Interviewer: The target is a bacterial Smr domain-containing protein: MKNSKIKIVDIGHKHLKLEDAQSLLETTISQTLFEGDVKIIKIITGHGSGVLRRTVREWLQGQEGRFQAVVNGEDYNMFNTVAADMRSECFIKNDNDFGKNNSGVTYVWLW

The starting binder is an antibody Fv: VH: EVQLVESGGGLVQPGGSLRLSCAASGFTFSNYFMVWVRQAPGKGLEWVAFILDVAGLTYYADTMKGRFTISRDNSKNTLYLQMNSLRAEDTAVYYCTRFDEKKQGLDVWGQGTLVTVSS VL: DIQMTQSPSSLSASVGDRVTITCSASSSSDFLYWYQQKPGKSPKPWIYRATNLESGVPSRFSGSGSGTDFTLTISSLQPEDFATYYCQHRYRPNLTFGQGTKVEIK

Here is the predicted structure of the unmutated complex.
């Protein structure tokens, strides 16, 4: 089964100012939570200075208690018990970034 | 200790306006969607309006559209309902409620505030 | 518009009885919530996602169903269970309530 329960949100490759990228992400996460039919959001912040990635991860930390977990792309591997639980409970089998130490992505496990 | 406390209800004439407030405490208000629900005396529950946590995205039941405005001030932990062009059928207890995205329902309710629309 | 039909509108039962309340929706969703409301009080969250008991809800309550047809069951009615029960369907953007089922002492 394909990744029907993962929503991909690419804010790193849209040539947006930081504030606009953050607003797009926040709106997209809010609408996804409103709909309630997606278990995982994969956020792509991409390369660059790391400012967008840090801003996103700080915002996610401010959402304490709202998500089941947040998994940084560099921790998305077989040695992370949270990542393993997320893949098992959400039936994720074919993600291109598993085990690749990709700091350009962040996973939000909603429910 | 999670609490929602409504205020601003009262008696108002048809065609009038009223603004309800809901003070939230015991949780991070800015992380939650909020909902107004009403209940006419002796009747069932009716959804009124829905506001998301960011960007001020709002949704209304069809019967309230154009007359009611839901809003929030996250810095004051307060939800609002502006009601205009009030009619007798708007008479109800109005509940402030918190929406839980994981459960897809209303996990915290206030005690309600009564709005009576009568000449 | 989502239509929600709750059945029965009211029922009379004795302590110890098995009680069944049904809720039918005009559109499919697995996001069904049950609320308990006592006179003069605000509704209490009771069962979420059709089958999951809220914290503090006694195990004599259960929920079942999916799609369009849902059931709340009380296996052995207790005095504190006399209340009105509402179902609520979640189909974006709407939250739609059933008309309620009043459970009364026989």
């Amino acid at each position: 089964m394909k990744n029907s329960k993962i929503k991909i949100v690419d804010i790193g490759h849209k040539h947006l100012k930081l504030e606009d990228a953050q607003s797009l992400l926040e709106t997209t996460i809010s609408q996804t939570l409103f709909e309630g039919d997606v278990k995982i959001i994969k956020i792509i912040t991409g390369h660059g200075s790391g400012v967008l990635r840090r801003t996103v991860r700080e915002w996610l930390q401010g959402q304490e208690g709202r998500f089941q977990a947040v998994v940084n792309g560099e921790d998305y591997n077989m040695f992370n018990t949270v990542a393993a639980d997320m893949r098992s409970e959400c039936f994720i089998k074919n993600d291109n970034d598993f085990g690749k130490n990709n700091s350009g992505v962040t996973y939000v496990w909603l429910w | 200790e999670v609490q929602l406390v409504e205020s601003g209800g009262g008696l108002v004439q048809p065609g009038g306006s009223l603004r309800l407030s809901c003070a939230a405490s015991g949780f991070t208000f800015s992380n939650y969607f909020m909902v107004w629900v009403r209940q006419a005396p002796g009747k069932g529950l009716e959804w009124v309006a829905f506001i998301l946590d960011v960007a001020g995205l709002t949704y209304y039941a069809d019967t309230m559209k154009g007359r009611f405005t839901i809003s929030r001030d996250n810095s004051k932990n307060t939800l609002y309902l502006q009601m205009n062009s009030l009619r007798a059928e708007d008479t109800a207890v109005y509940y402030c409620t918190r929406f839980d995205e994981k459960k897809q329902g209303l996990d915290v309710w206030g005690q309600g505030t009564l709005v009576t629309v009568s000449s | 518009d989502i239509q929600m039909t709750q059945s029965p509108s009211s029922l009379s039962a004795s302590v110890g009885d098995r009680v069944t309340i049904t809720c039918s929706a005009s559109s499919s969703s697995d996001f069904l919530y049950w609320y308990q409301q006592k006179p003069g009080k605000s509704p209490k969250p009771w069962i979420y996602r059709a089958t999951n008991l809220e914290s503090g809800v006694p195990s004599r309550f259960s929920g079942s169903g999916s799609g369009t047809d849902f059931t709340l069951t009380i296996s052995s009615l207790q005095p504190e269970d006399f209340a009105t029960y509402y179902c609520q369907h979640r189909y974006r953007p709407n939250l739609t309530f059933g008309q309620g089922t009043k459970v009364e002492i026989k």

Which site are we discussing?

Designer: A target surface with helical stretches around Ser30 to Glu35 and Gly62 to Arg66, plus loop residues such as Gly36, Asp37, Phe67 and Trp111. Numbering is sequential along each chain. Every structure and outcome here is computed rather than measured.

Interviewer: What does VH V54S do?

Designer: Val54, in CDR-H2, has no assignable contacts because the starting antibody cannot be placed reliably on the target. The predicted effect is negative. Placement stays uncertain with the small, polar serine, so contacts offer no explanation.

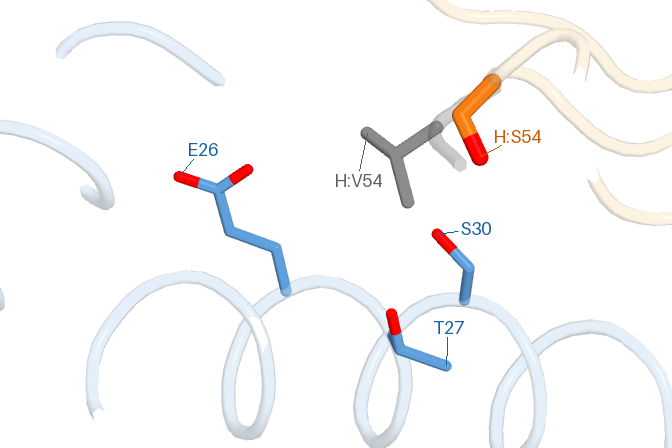
VH V54S with target Glu26, Thr27 and Ser30, showing the old side chain in gray, the new in orange and target residues in blue. These views use one predicted model apiece and draw its polar contacts as dashes; the text goes by what most predictions agree on, which may be fewer bonds.

Interviewer: And the charge reversal VH K102E?

Designer: Lys102, in CDR-H3, likewise has no defined partner. Predicted affinity decreases. No dependable binding mode emerges, so the cause is unclear.

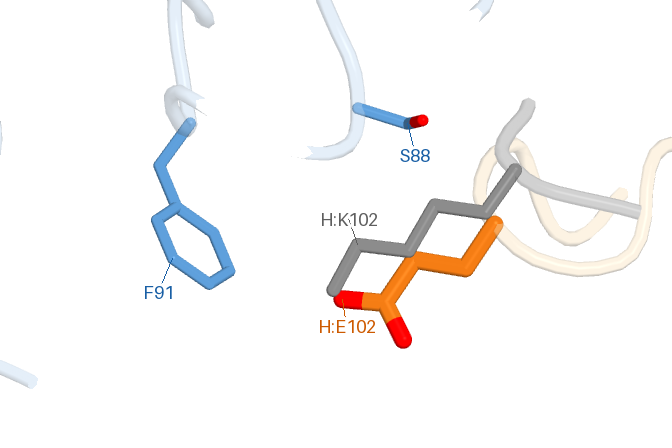
VH K102E with target Ser88 and Phe91, the old binder overlaid on the new pose.

Interviewer: What about two aromatics, VH K102Y with VL P93W?

Designer: Neither that lysine nor Pro93, in CDR-L3, has trustworthy contacts. The pair is predicted to impair binding. The complex remains poorly defined, and the starting design is still the baseline.

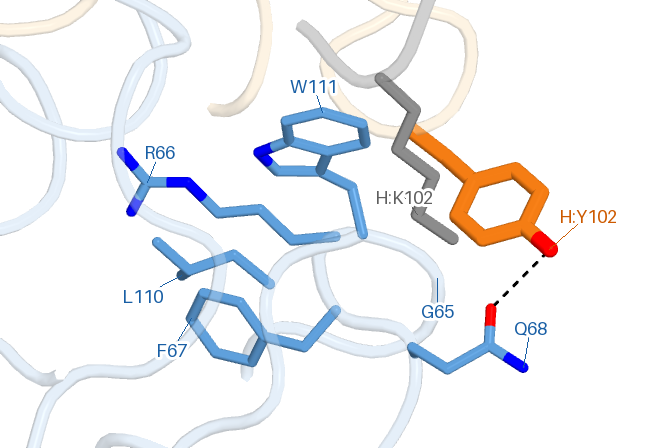
VH K102Y with target Gly65 to Gln68, Leu110 and Trp111.

Interviewer: How does VH N31L with VH L57Y fare?

Designer: Asn31 is in CDR-H1 and Leu57 in CDR-H2, both without known partners. The predicted effect is positive, and this mutant becomes the baseline. The antibody now has a credible placement, with VH Leu31 against target Gln63 and VH Tyr57 against target Thr27 and Gln31. Packing on both helical stretches may anchor it, though neither change can be credited alone.

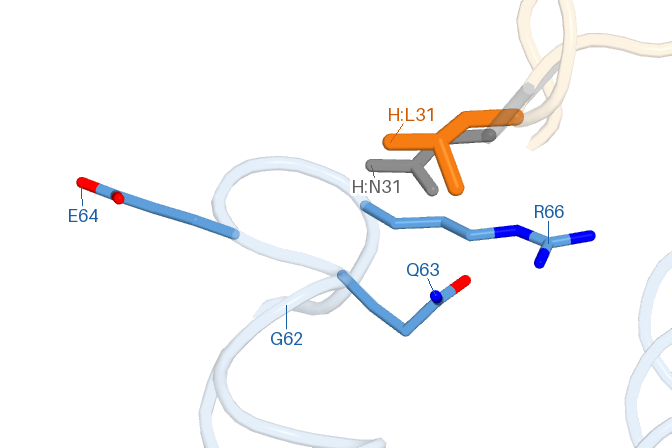
VH N31L with target Gly62, Gln63, Glu64 and Arg66.

Interviewer: What happens with VH F33L?

Designer: Phe33, in CDR-H1, rests against target Ser30, Leu33 and Phe34. Predicted affinity decreases sharply. The mutant can no longer be placed reliably, suggesting that leucine, although hydrophobic, cannot replace the ring's broad surface.

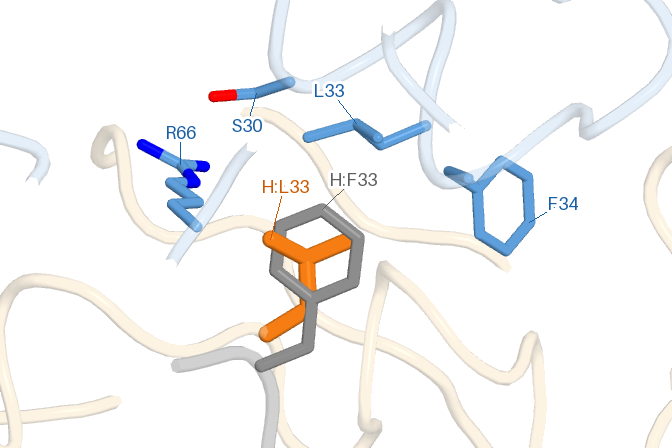
VH F33L with target Ser30, Leu33, Phe34 and Arg66.

Interviewer: And VH K102I together with VL R92Y?

Designer: VH Lys102 hydrogen-bonds to the backbone of target Gly65 and lies against Phe67. VL Arg92, in CDR-L3, forms a salt bridge with target Glu35. The pair is predicted to be very damaging. The binding mode becomes uncertain, perhaps because two positive charges and their polar interactions disappear, but the effects cannot be separated.

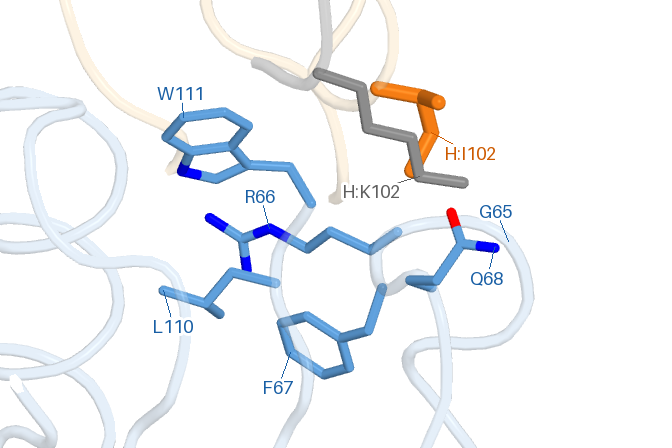
VH K102I with target Gly65 to Gln68, Leu110 and Trp111, the mutant overlaid on the earlier pose.

Interviewer: What does VL P93A do?

Designer: Pro93 touches target Phe34. The change is predicted to improve binding greatly and joins the baseline. Alanine keeps that contact, while VH Lys102 reaches target Gln68 and VH Gln104 reaches target Trp111. VH Leu52 leaves target Ser30 and Gln31. Removing proline's backbone constraint may let the loops settle more favorably.

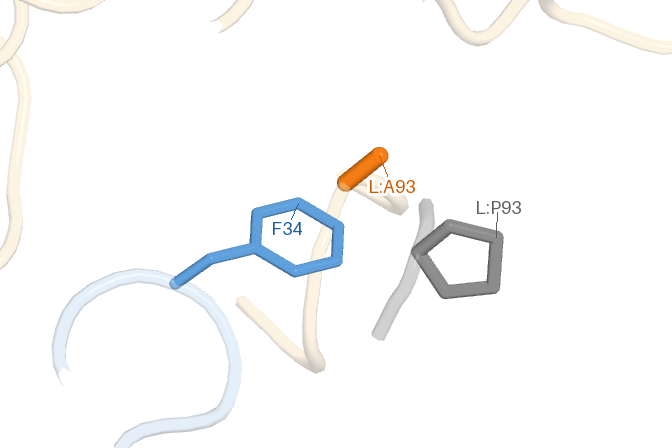
VL P93A with target Phe34.

Interviewer: What about VH E101Q?

Designer: Glu101, in CDR-H3, lies against target Leu33 and Arg66 and forms a salt bridge with the latter. Predicted affinity increases, so the change is kept. Glutamine touches both residues without the bridge. A neutral amide may cost less to bury beside leucine, since a salt bridge does not always repay the cost of stripping water from a charge.

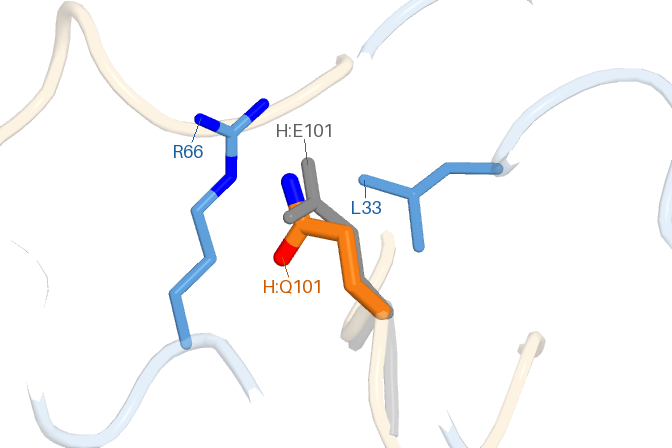
VH E101Q with target Leu33 and Arg66.

Interviewer: And VL F31D?

Designer: Phe31, in CDR-L1, covers target Gly36 and Trp111. The predicted effect is negative. Aspartate finds no stable partner, probably because a short, charged side chain cannot replace aromatic packing against tryptophan.

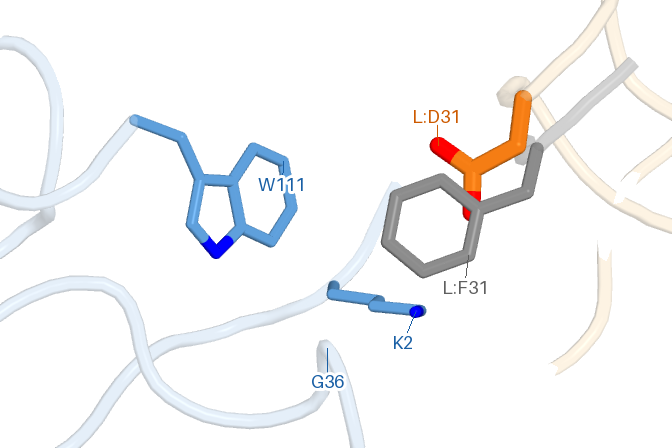
VL F31D with target Lys2, Gly36 and Trp111.

Interviewer: How does VL R90F fare?

Designer: Arg90, in CDR-L3, hydrogen-bonds to the backbone of target Phe34. The change is predicted to impair binding severely. The new ring touches Phe34 but cannot make that bond. VL Arg92 gains a backbone-to-backbone bond with target Glu35, but VH Val54 leaves target Ser30, and VH Gln104 loses both its bond to the target Leu33 backbone and its contact with Trp111. The arginine seems to support a wider network.

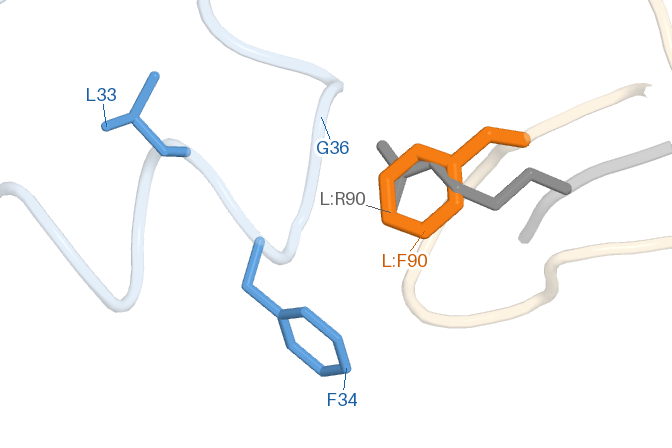
VL R90F with target Leu33, Phe34 and Gly36.

Interviewer: What happens with VH D100Q?

Designer: Asp100, in CDR-H3, has no persistent target contact. The change is predicted to be advantageous and enters the baseline. Glutamine only grazes target Gly65 and Arg66. However, VH Tyr32 now meets Arg66, and VH Lys102 forms a backbone-to-backbone hydrogen bond with it while leaving target Gln68. The benefit may be indirect, arising from how neighboring residues sit.

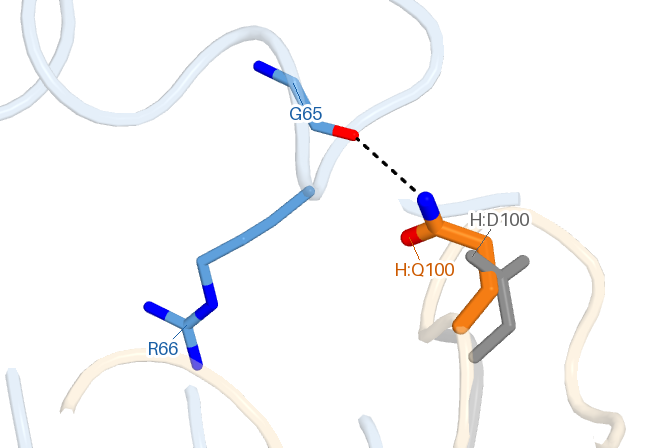
VH D100Q with target Gly65 and Arg66.

Interviewer: And VH D53N?

Designer: Asp53, in CDR-H2, hydrogen-bonds to target Ser30 and forms a salt bridge with Arg66. The change is predicted to be tolerated, with little difference either way, so the baseline keeps aspartate. Asparagine bonds to target Glu26 and Ser30, and VH Tyr57 trades packing for a hydrogen bond with target Gln31. These bonds may offset the lost bridge.

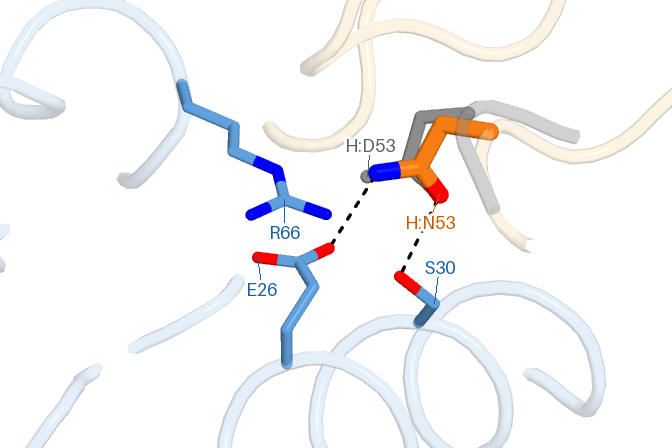
VH D53N with target Glu26, Ser30 and Arg66.

Interviewer: What about VH L31N with VH L52S?

Designer: Leu31 touches target Gln63 and bonds through its own backbone to target Arg66. Leu52, in CDR-H2, lies against target Phe34. Predicted affinity decreases. The restored Asn31 keeps the backbone bond, contacts Arg66 and hydrogen-bonds to Gln63, but Ser52 has no lasting partner. VH Phe33 and Val54 also lose target Ser30, and VH Tyr57 loses its packing with target Gln31. Looser packing around CDR-H2 is a plausible cause, although neither change is isolated.

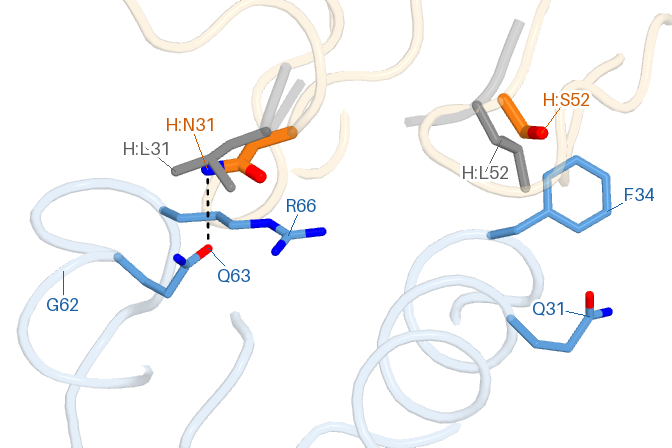
VH L31N and L52S with target Gln31, Phe34, Gly62, Gln63 and Arg66.

Interviewer: What does VL A93W do?

Designer: Ala93 sits against target Phe34. The change is predicted to be damaging. Tryptophan also touches Phe34, while VH Tyr57 switches from packing to hydrogen bonding with target Gln31. Since proline, alanine and tryptophan all reach Phe34, that contact explains little. The position may prefer a small residue with an unconstrained backbone.

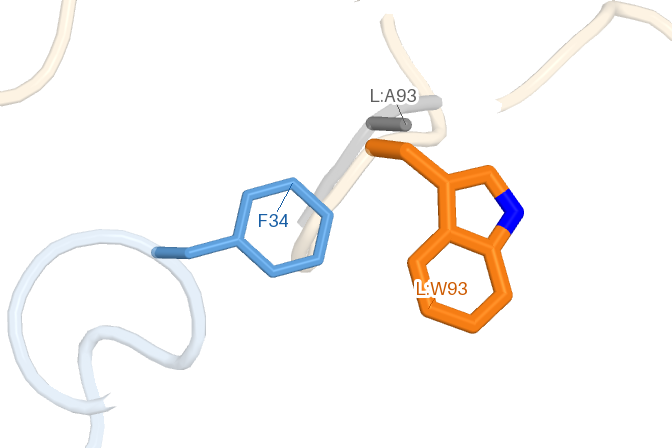
VL A93W with target Phe34.

Interviewer: And VH Y57I with VH Q100D?

Designer: Tyr57 leans on target Gln31, and Gln100 brushes target Gly65 and Arg66. The predicted effect is negative. Neither replacement holds a target contact, and target Arg66 loses its packing with VH Tyr32 and its backbone bond with VH Lys102. That reverses the gains seen with D100Q, so the reversion probably contributes. The share due to losing tyrosine is unknown.

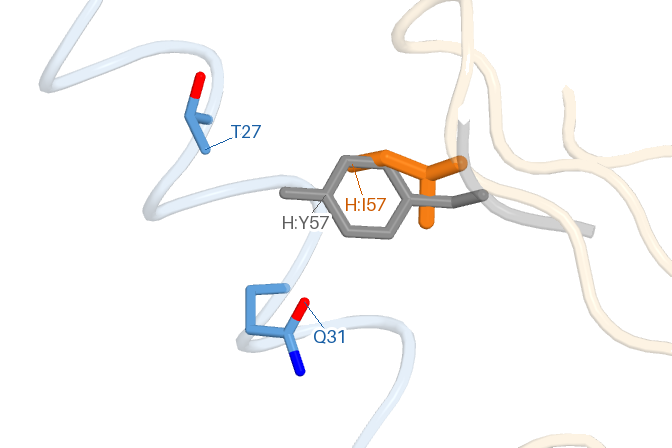
VH Y57I with target Thr27 and Gln31.

Interviewer: Which design comes out best?

Designer: The one carrying VH N31L, L57Y, D100Q and E101Q with VL P93A. It is predicted to bind far better than the start, with a confidently modelled interface. Its sequence is: VH: EVQLVESGGGLVQPGGSLRLSCAASGFTFSLYFMVWVRQAPGKGLEWVAFILDVAGYTYYADTMKGRFTISRDNSKNTLYLQMNSLRAEDTAVYYCTRFQQKKQGLDVWGQGTLVTVSS VL: DIQMTQSPSSLSASVGDRVTITCSASSSSDFLYWYQQKPGKSPKPWIYRATNLESGVPSRFSGSGSGTDFTLTISSLQPEDFATYYCQHRYRANLTFGQGTKVEIK

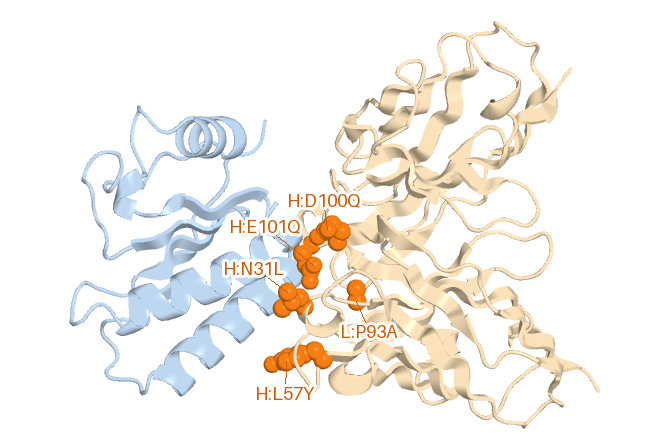
The whole final complex, with the target pale blue, the binder pale orange and side chains that differ from the start as orange spheres.

Interviewer: So what does this target want from a binder?

Designer: The predictions favor a largely hydrophobic enclosure for target Phe34, built from aromatic VH Phe33, Phe50 and Tyr59, aliphatic VH Leu52 and small VL Ala93. Target Trp111 suits an aromatic partner at VL 31, accompanied by VL Arg49 and VH Gln104. VH Leu31 and Tyr57, favored as a pair, add packing against the helices.

They also favor hydrogen-bond donors for the target backbone, VL Arg90 at Phe34 and VH Gln104 at Leu33. Near target Arg66, neutral glutamines are preferred to acids at VH 100 and 101, while VH 53 accepts aspartate or asparagine. The best model retains VH Lys102 along target Arg66 and Phe67, and VL Arg92 in a salt bridge with target Asp37.

The predictions argue against replacing those two basic residues together with uncharged bulky ones, shrinking VH Phe33, putting an acid at VL 31, trading VL Arg90's hydrogen bond for a ring, or placing proline or tryptophan at VL 93.